Side-chain chemistry of a minibinder for a Bacteroidota SET domain protein

How can a small helical protein cover exposed aromatic rings while also satisfying the charges and backbone groups around them? That is the problem at this site on a SET domain-containing protein from Bacteroidota, where strands, loops and a helix form a chemically mixed surface. Burying nonpolar atoms is generally favorable, but a polar group that loses its water needs a new partner.

Target sequence: MALLDKQLRVKTSTIPGAGKGLFTQKPIAKGTRIVEYKGKASTWKDVNHDEGNNGYIYYVSRNFVLDAQHDKTALARYANDARGIGRVKGITNNCTYVTEGNRVFIEAARDIPAGGEILVSYGPEYWQVIKHNMKVDADAEKERLKKAKRAKAGKTTPTKTKAKKKTTSRTTRRSTSLANA

Starting binder, 73 residues in three helices: MKFNEAMSRALMMIEATLPGVPKENRKEARKEMSKIVEKFIDEVKSDEATEEEFEKLKKDIRKAGYKYRFLRN

Modelled complex:
Amino acid sequence: MALLDKQLRVKTSTIPGAGKGLFTQKPIAKGTRIVEYKGKASTWKDVNHDEGNNGYIYYVSRNFVLDAQHDKTALARYANDARGIGRVKGITNNCTYVTEGNRVFIEAARDIPAGGEILVSYGPEYWQVIKHNMKVDADAEKERLKKAKRAKAGKTTPTKTKAKKKTTSRTTRRSTSLANA
Amino acid sequence: MKFNEAMSRALMMIEATLPGVPKENRKEARKEMSKIVEKFIDEVKSDEATEEEFEKLKKDIRKAGYKYRFLRN
């Protein structure tokens, strides 16, 4: 069956920070098979994970993956997930990945208007990990702030000598300001 | 569930997990996760995986991710 490649365009994503995205020029009805996820056939063992930075690996069949990292003719590699870091109110996923035999496709989960971006969920397991990673990053930031707070408190804890007294007197010539307390 | 569905979801889980692992641990993490996947491929001989088989696969991947995220040398 012919897919919709001819009506798809790559341009800047509506998702902040996502780079390029995949868009349709014409409306797409719910249930339509849009485009195939094409890439270099490999195995899980042999594929270049790029230290976890290859976001273009997709499972095809038994010990067989597609790697679209360097295949710029594969339009599906540009489909973003609306649930990423730069979420935008009112922008949600509208497609799913569908695997049939040795082939992977993007399929509309709802109607997509002309000009709409193709947005596909990477699945619940992906999101569970993303939420965990965000929590770890937040905990690390909290620890950094806590250490900075302790360091500042340590600097303001004076080493007391027995003499606590300061000369107080009238209007002195010194101008002392309490800039922040 | 279909074997291919279980594999697709597990591999997406792995792809999300590895960037959270420190760079120095990613090579070993990937090797362990690949072995977990290979074991699943070997153990599930049909086009179907049970829910129990899929949950075990996810659990093993999660454990490997935690292991290498917090591993210290």

Every structure and outcome here is computed, with nothing measured in a laboratory. Each mutant is made from the best binder so far, called the parent, and compared with it. All mutations are in the binder.

1. Arg69, in helix 3, hydrogen-bonds to target Asn133 and rests against target Val136. Is R69L a threat to binding? Result: No, predicted binding is about the same, and the parent stays. Leu69 has no lasting contact, while binder Glu38 now meets target Lys45 and binder Tyr66 hydrogen-bonds to target His132. These gains may offset what the arginine supplied.

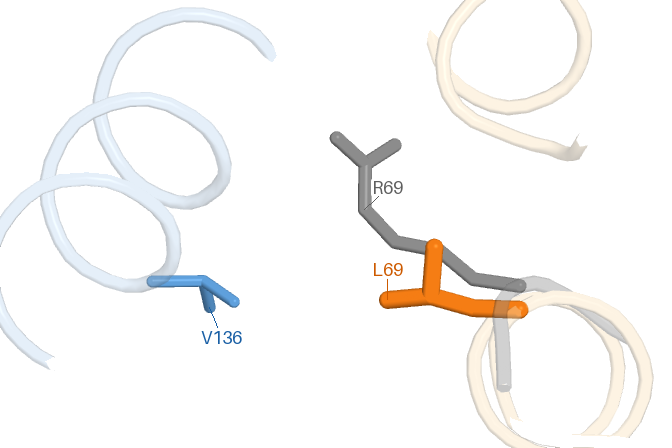
R69L near target Val136, with the old binder laid onto the new pose, the old side chain gray, the new one orange and the target blue. In every panel, a dashed line is a polar contact in that particular model; the discussion ignores those that don't recur across predictions.

2. Phe54, in helix 3, only grazes target Glu125. Does F54V make a better binder? Result: No, it is predicted to make a worse one, and the parent stays. The mutant cannot be placed reliably on the target. So light a contact hardly explains the loss, but the large ring may also support the helical bundle in a way that the small, branched valine cannot.

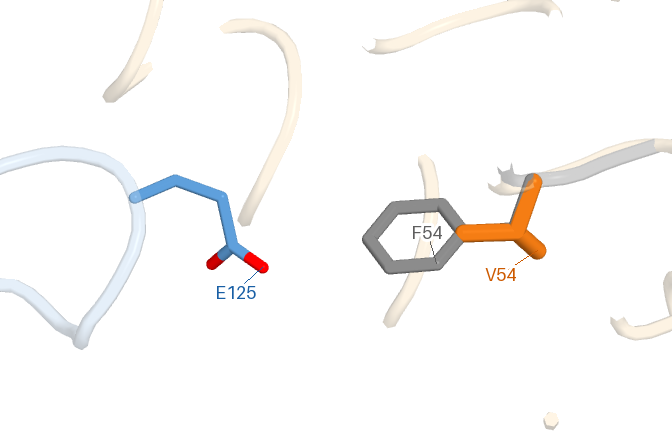
F54V beside target Glu125, with the mutant laid onto the parent's pose.

3. Arg9, in helix 1, lies against target Glu125 and forms a salt bridge with it. How does predicted affinity change with R9L? Result: It falls, and Arg9 is retained. No dependable bound arrangement emerges. Leucine suits a helix but has no charge to pair with a carboxylate, so the missing salt bridge is a likely cause.

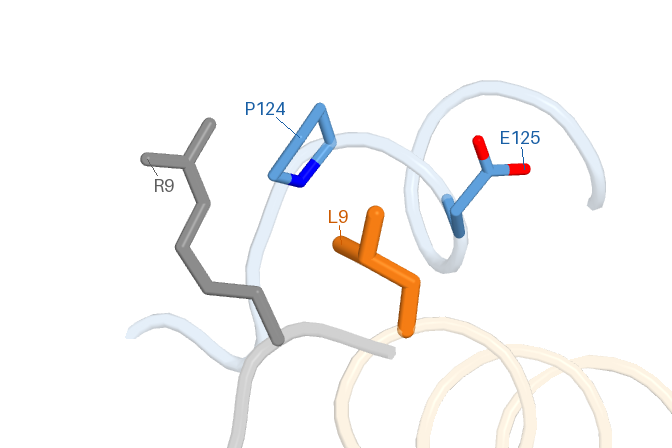
R9L with target Pro124 and Glu125.

4. Phe3, near the start of helix 1, presses against target Tyr59 and Arg62. Is there reason to worry about F3V? Result: No, predicted binding improves, and this mutant becomes the parent. Val3 just brushes target Tyr59, the binder shifts, and the backbones of binder Val44 and Ser46 lose their hydrogen bonds to target Arg62. These losses do not explain a gain, although removing the ring may let the binder settle more comfortably.

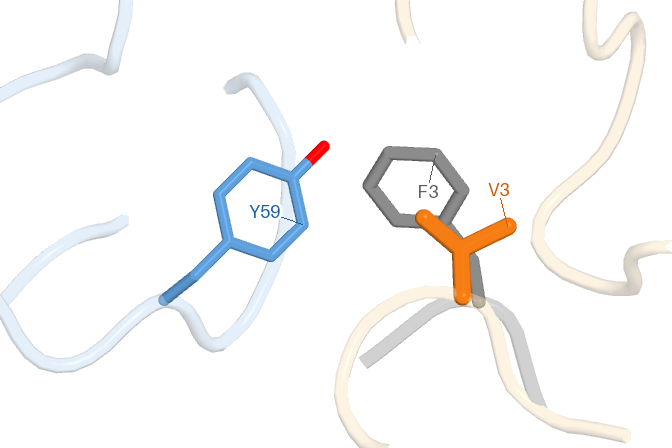
F3V beside target Tyr59, with the old binder laid onto the new pose.

5. In this parent, Arg9 touches target Pro124 and Glu125 and keeps its salt bridge to the latter. Does R9F improve the binder? Result: No, predicted binding is far worse, and the mutation is dropped. The complex has no trustworthy geometry. Both an aliphatic and an aromatic replacement fare badly, which suggests that nonpolar bulk cannot stand in for arginine's charge and flexible reach.

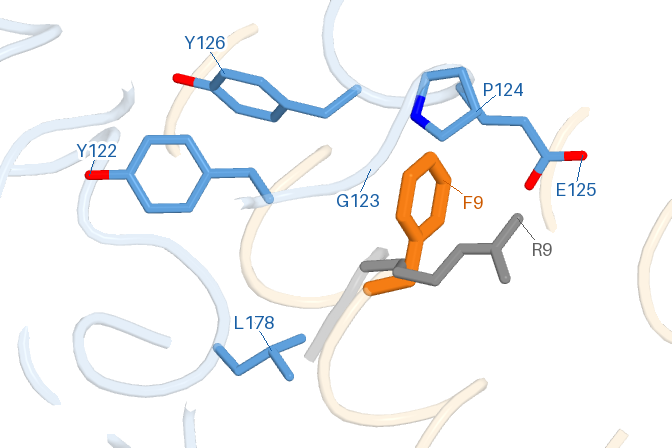
R9F among target Tyr122, Gly123, Pro124, Glu125 and Tyr126.

6. Met33, in helix 2, has no consistent partner on the target. What happens to predicted affinity with M33D? Result: It holds steady, and the parent is unchanged. Asp33 also lacks a partner, though the binder moves and its Arg30 reaches target Gly52. Position 33 probably tolerates the charge because it lies outside the contact surface.

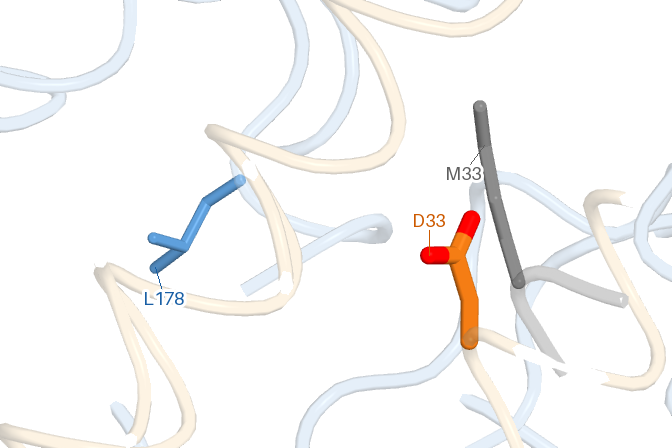
M33D with target Leu178.

7. Leu11 and Ile14 sit within helix 1, and neither keeps contact with the target in this parent. Do L11P and I14P together put binding at risk? Result: Yes, predicted binding is far worse, and both are discarded. No reliable binding position is found. Proline lacks the amide hydrogen that a helical backbone needs, so the pair probably distorts the helix that presents binder Arg9, Met12, Met13 and Ala16. The share due to each proline is unknown.

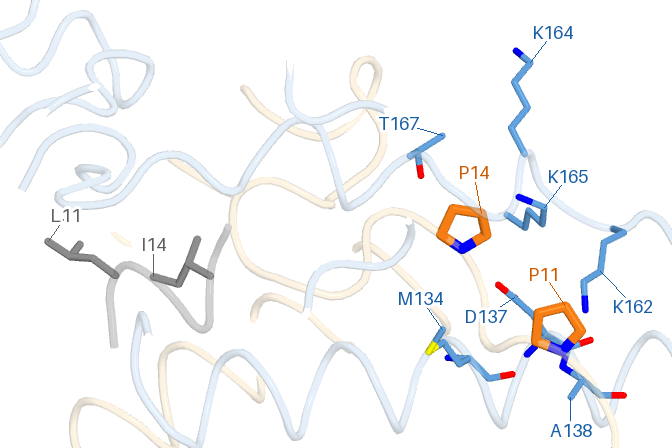
L11P and I14P laid onto the parent's pose, with target residues including Met134, Asp137 and Ala138.

8. Ala16, in helix 1, nestles against target Tyr126, Val129 and Ile130, and its backbone hydrogen-bonds to target Asn133. Does A16W give a better binder? Result: No, the prediction is a far worse one, so Ala16 stays. The mutant has no well-defined placement on the target. A methyl group apparently fits where the two helices approach closely, whereas an indole ring would force them apart.

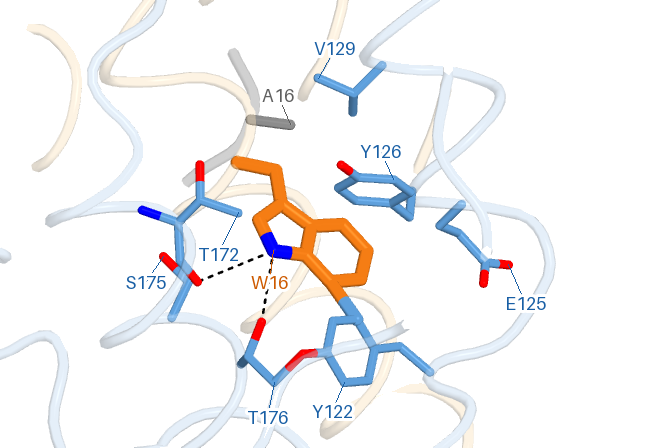
A16W with target residues including Tyr122, Glu125, Tyr126 and Val129.

9. Leu11 has no regular target contact, while Arg69 now touches target Val136 and forms a salt bridge with target Asp137. How does predicted affinity respond to L11Q with R69A? Result: It stays about level, and neither mutation is kept. Gln11 skims target Gly55 and Ile57, and Ala69 loses touch with the target. The binder shifts, bringing its Arg30 against target Gly52 and Asn53. Taken with R69L, this suggests that the contacts of Arg69 are replaceable.

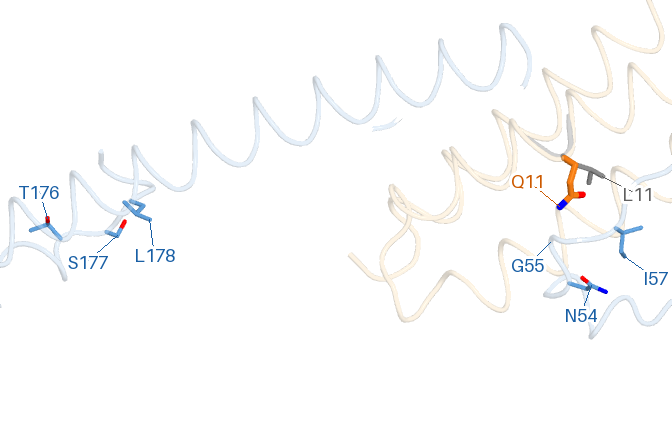
L11Q with target residues including Asn54, Gly55 and Ile57.

10. Phe54 now rests against target Glu125, and Leu11 still lacks a steady partner. Should L11Q with F54Q cause concern? Result: Yes, binding is predicted to worsen, and the parent stays. Gln11 lightly touches target Asn54 and Gly55, Gln54 holds no contact, and a shift brings binder Arg30 to target Asn53. Neither mutation is tested alone, but L11Q is tolerated alongside R69A and F54V is unfavorable, so loss of the ring is the more plausible cause.

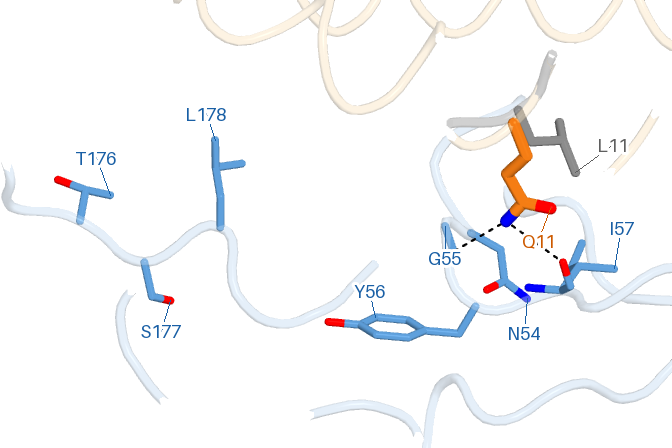
L11Q with target residues including Asn54, Gly55, Tyr56 and Ile57.

11. In helix 2, Ser34 makes no sustained contact and Val37 leans on target Trp44. Do S34T and V37I improve the binder? Result: No, it is predicted to be about the same, and neither is carried forward. Thr34 grazes target Gly52, and Ile37 still meets the tryptophan. As the binder shifts, its Arg30 also reaches target Gly52, and its Arg69 loses the salt bridge to target Asp137. Both mutations preserve side-chain character, which may be why little changes.

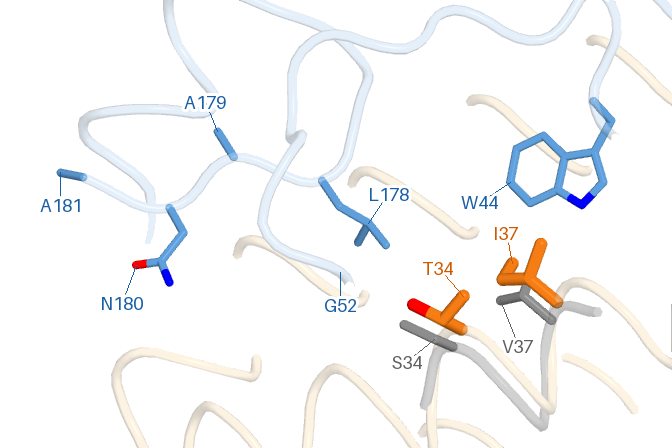
S34T and V37I with target residues including Trp44 and Gly52.

12. Ser8, in helix 1, has no stable target contact, and Glu38, in helix 2, just reaches target Trp44. What do S8N and E38S do to predicted affinity? Result: It rises sharply, and the double mutant becomes the parent. With the binder repositioned, Asn8 lies against target Tyr58 and Tyr59 and hydrogen-bonds to the Tyr59 backbone, while Ser38 hydrogen-bonds to target Trp44. The longer amide seems to reach a strand that serine could not, and a small hydroxyl may suit the indole better than a carboxylate does. Because the mutations come together, neither can take the credit alone.

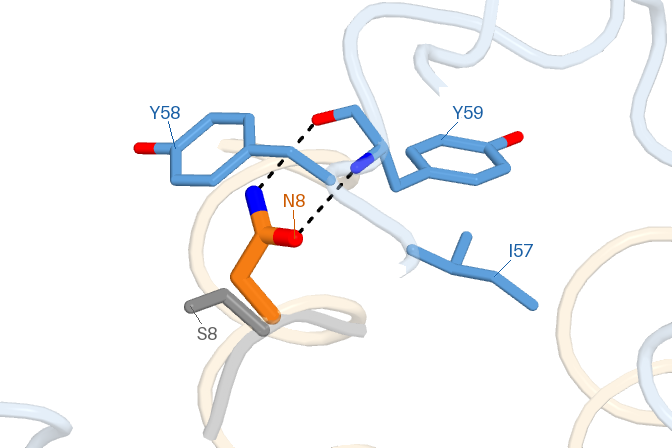
S8N with target Ile57, Tyr58 and Tyr59.

13. Ile41, in helix 2, contacts target Trp44 and Tyr59, and its backbone hydrogen-bonds to target Arg62. Is I41V likely to damage binding? Result: No, predicted binding is essentially unaffected, and the parent keeps Ile41. Val41 sits against target Tyr59 and Arg62, without the tryptophan contact or the hydrogen bond. A slightly smaller branched side chain appears sufficient here.

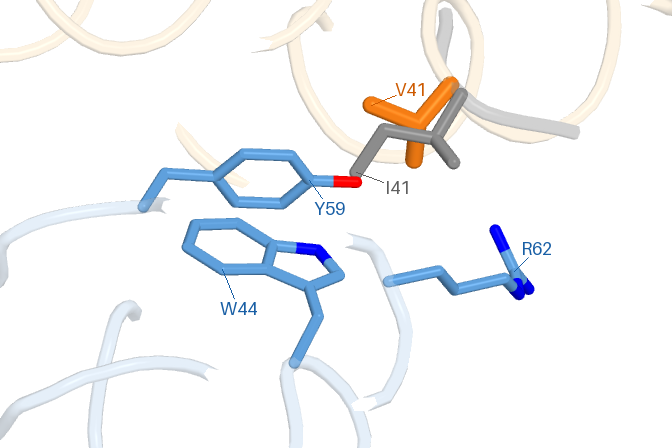
I41V with target Trp44, Tyr59 and Arg62.

14. Pro19, at the far end of helix 1, has no persistent contact with the target. Does P19L make a better binder? Result: Yes, it is predicted to, and this mutant becomes the parent. Leu19 makes glancing contact with target Ile130 and Asn133. That alone is a thin explanation, and leucine may also help by allowing a more regular final turn of the helix.

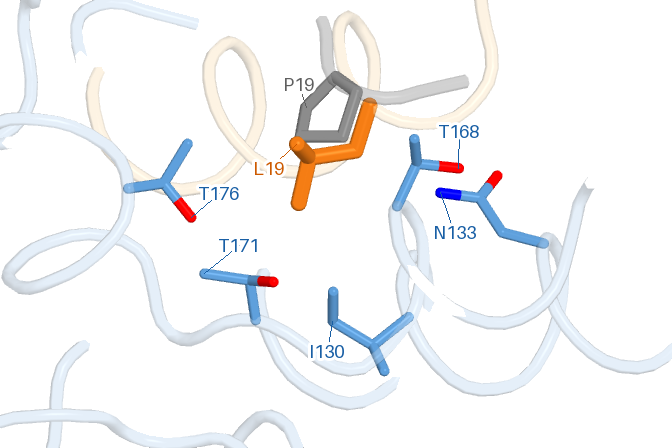
P19L with target residues including Ile130 and Asn133.

15. In helix 1, Met12 lies against target Tyr122 and Tyr126, and Met13 against target Glu125 and Val129. Where does predicted affinity go with M12V and M13L? Result: It falls steeply, and both methionines are retained. The replacements touch the same target residues. Elsewhere, binder Lys27 gains a salt bridge to target Glu51, binder Lys31 leaves target Asp50, and binder Asp42 loses its salt bridge to target Arg62. The local contacts do not explain the drop, but flexible methionine may fit this surface more closely than branched side chains do. Either mutation, or both, could be responsible.

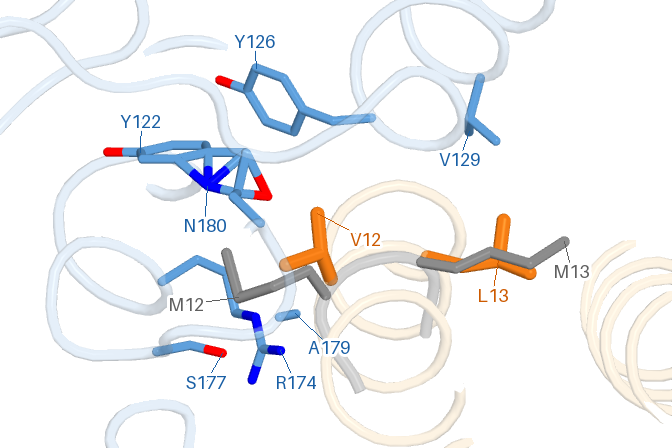
M12V and M13L with target residues including Tyr122, Tyr126 and Val129.

16. Asn4, early in helix 1, touches target Tyr59 and Val60. Does N4E endanger binding? Result: No, predicted binding is about the same, and the parent stays. Glu4 contacts target Tyr58, Val60 and Thr99, hydrogen-bonding to the tyrosine and the threonine, and binder Val3 settles against target Tyr59. The new hydrogen bonds may only repay the cost of stripping water from a carboxylate.

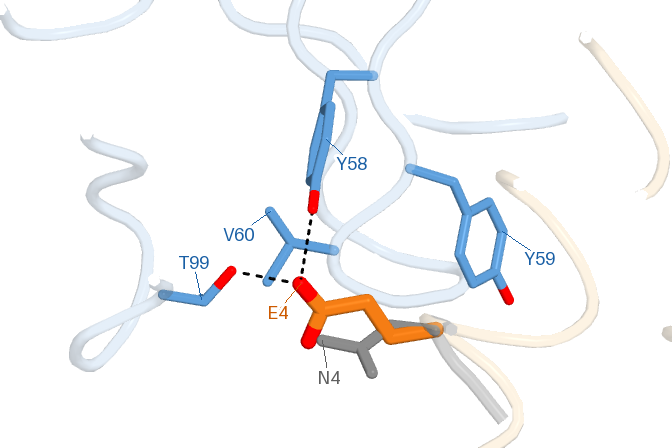
N4E with target Tyr58, Tyr59, Val60 and Thr99.

The best design overall is mutant 14, which carries F3V, S8N, P19L and E38S. Its predicted binding is far better than that of the starting binder, and its interface is modelled with confidence.

Final sequence: MKVNEAMNRALMMIEATLLGVPKENRKEARKEMSKIVSKFIDEVKSDEATEEEFEKLKKDIRKAGYKYRFLRN

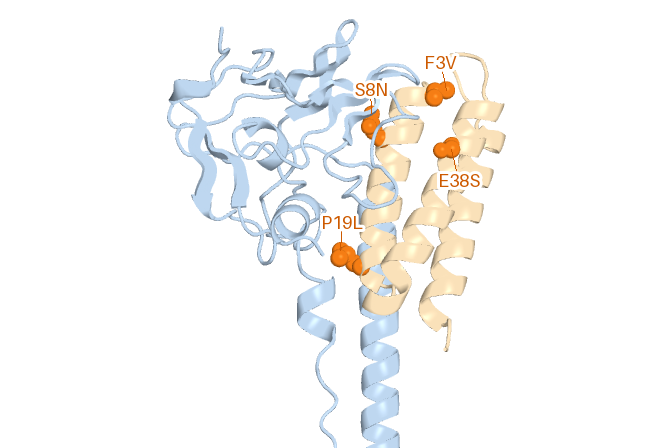
The whole final complex, with the target pale blue, the binder pale orange and the side chains that differ from the start as orange spheres.

For this target, the predictions favor an unbroken helix 1 as the main binding element. Against the target's helix, it does best with positively charged Arg9 paired to target Glu125, and with small Ala16 beside target Tyr126, Val129 and Ile130. Between those binder positions, flexible Met12 and Met13 are preferred as a pair. At the ends of helix 1, valine is favored over phenylalanine at position 3, and leucine over proline at position 19.

Around target Trp44 and Tyr59, the predictions favor the neutral hydrogen-bonding combination of binder Asn8 and Ser38, with nonpolar support from binder Met7, Leu11, Val37 and Ile41. Either valine or isoleucine seems to serve at positions 37 and 41. In helix 3, aromatic Phe54 is worth keeping despite its modest contact.

The changes to avoid, by these predictions, are nonpolar replacements for Arg9, bulk at position 16, prolines within helix 1, loss of the ring at position 54, and exchanging both Met12 and Met13 for branched residues. Binder positions 4, 33 and 69 accept the substitutions tried without benefit, so an added hydrogen bond or a lost salt bridge need not change predicted affinity.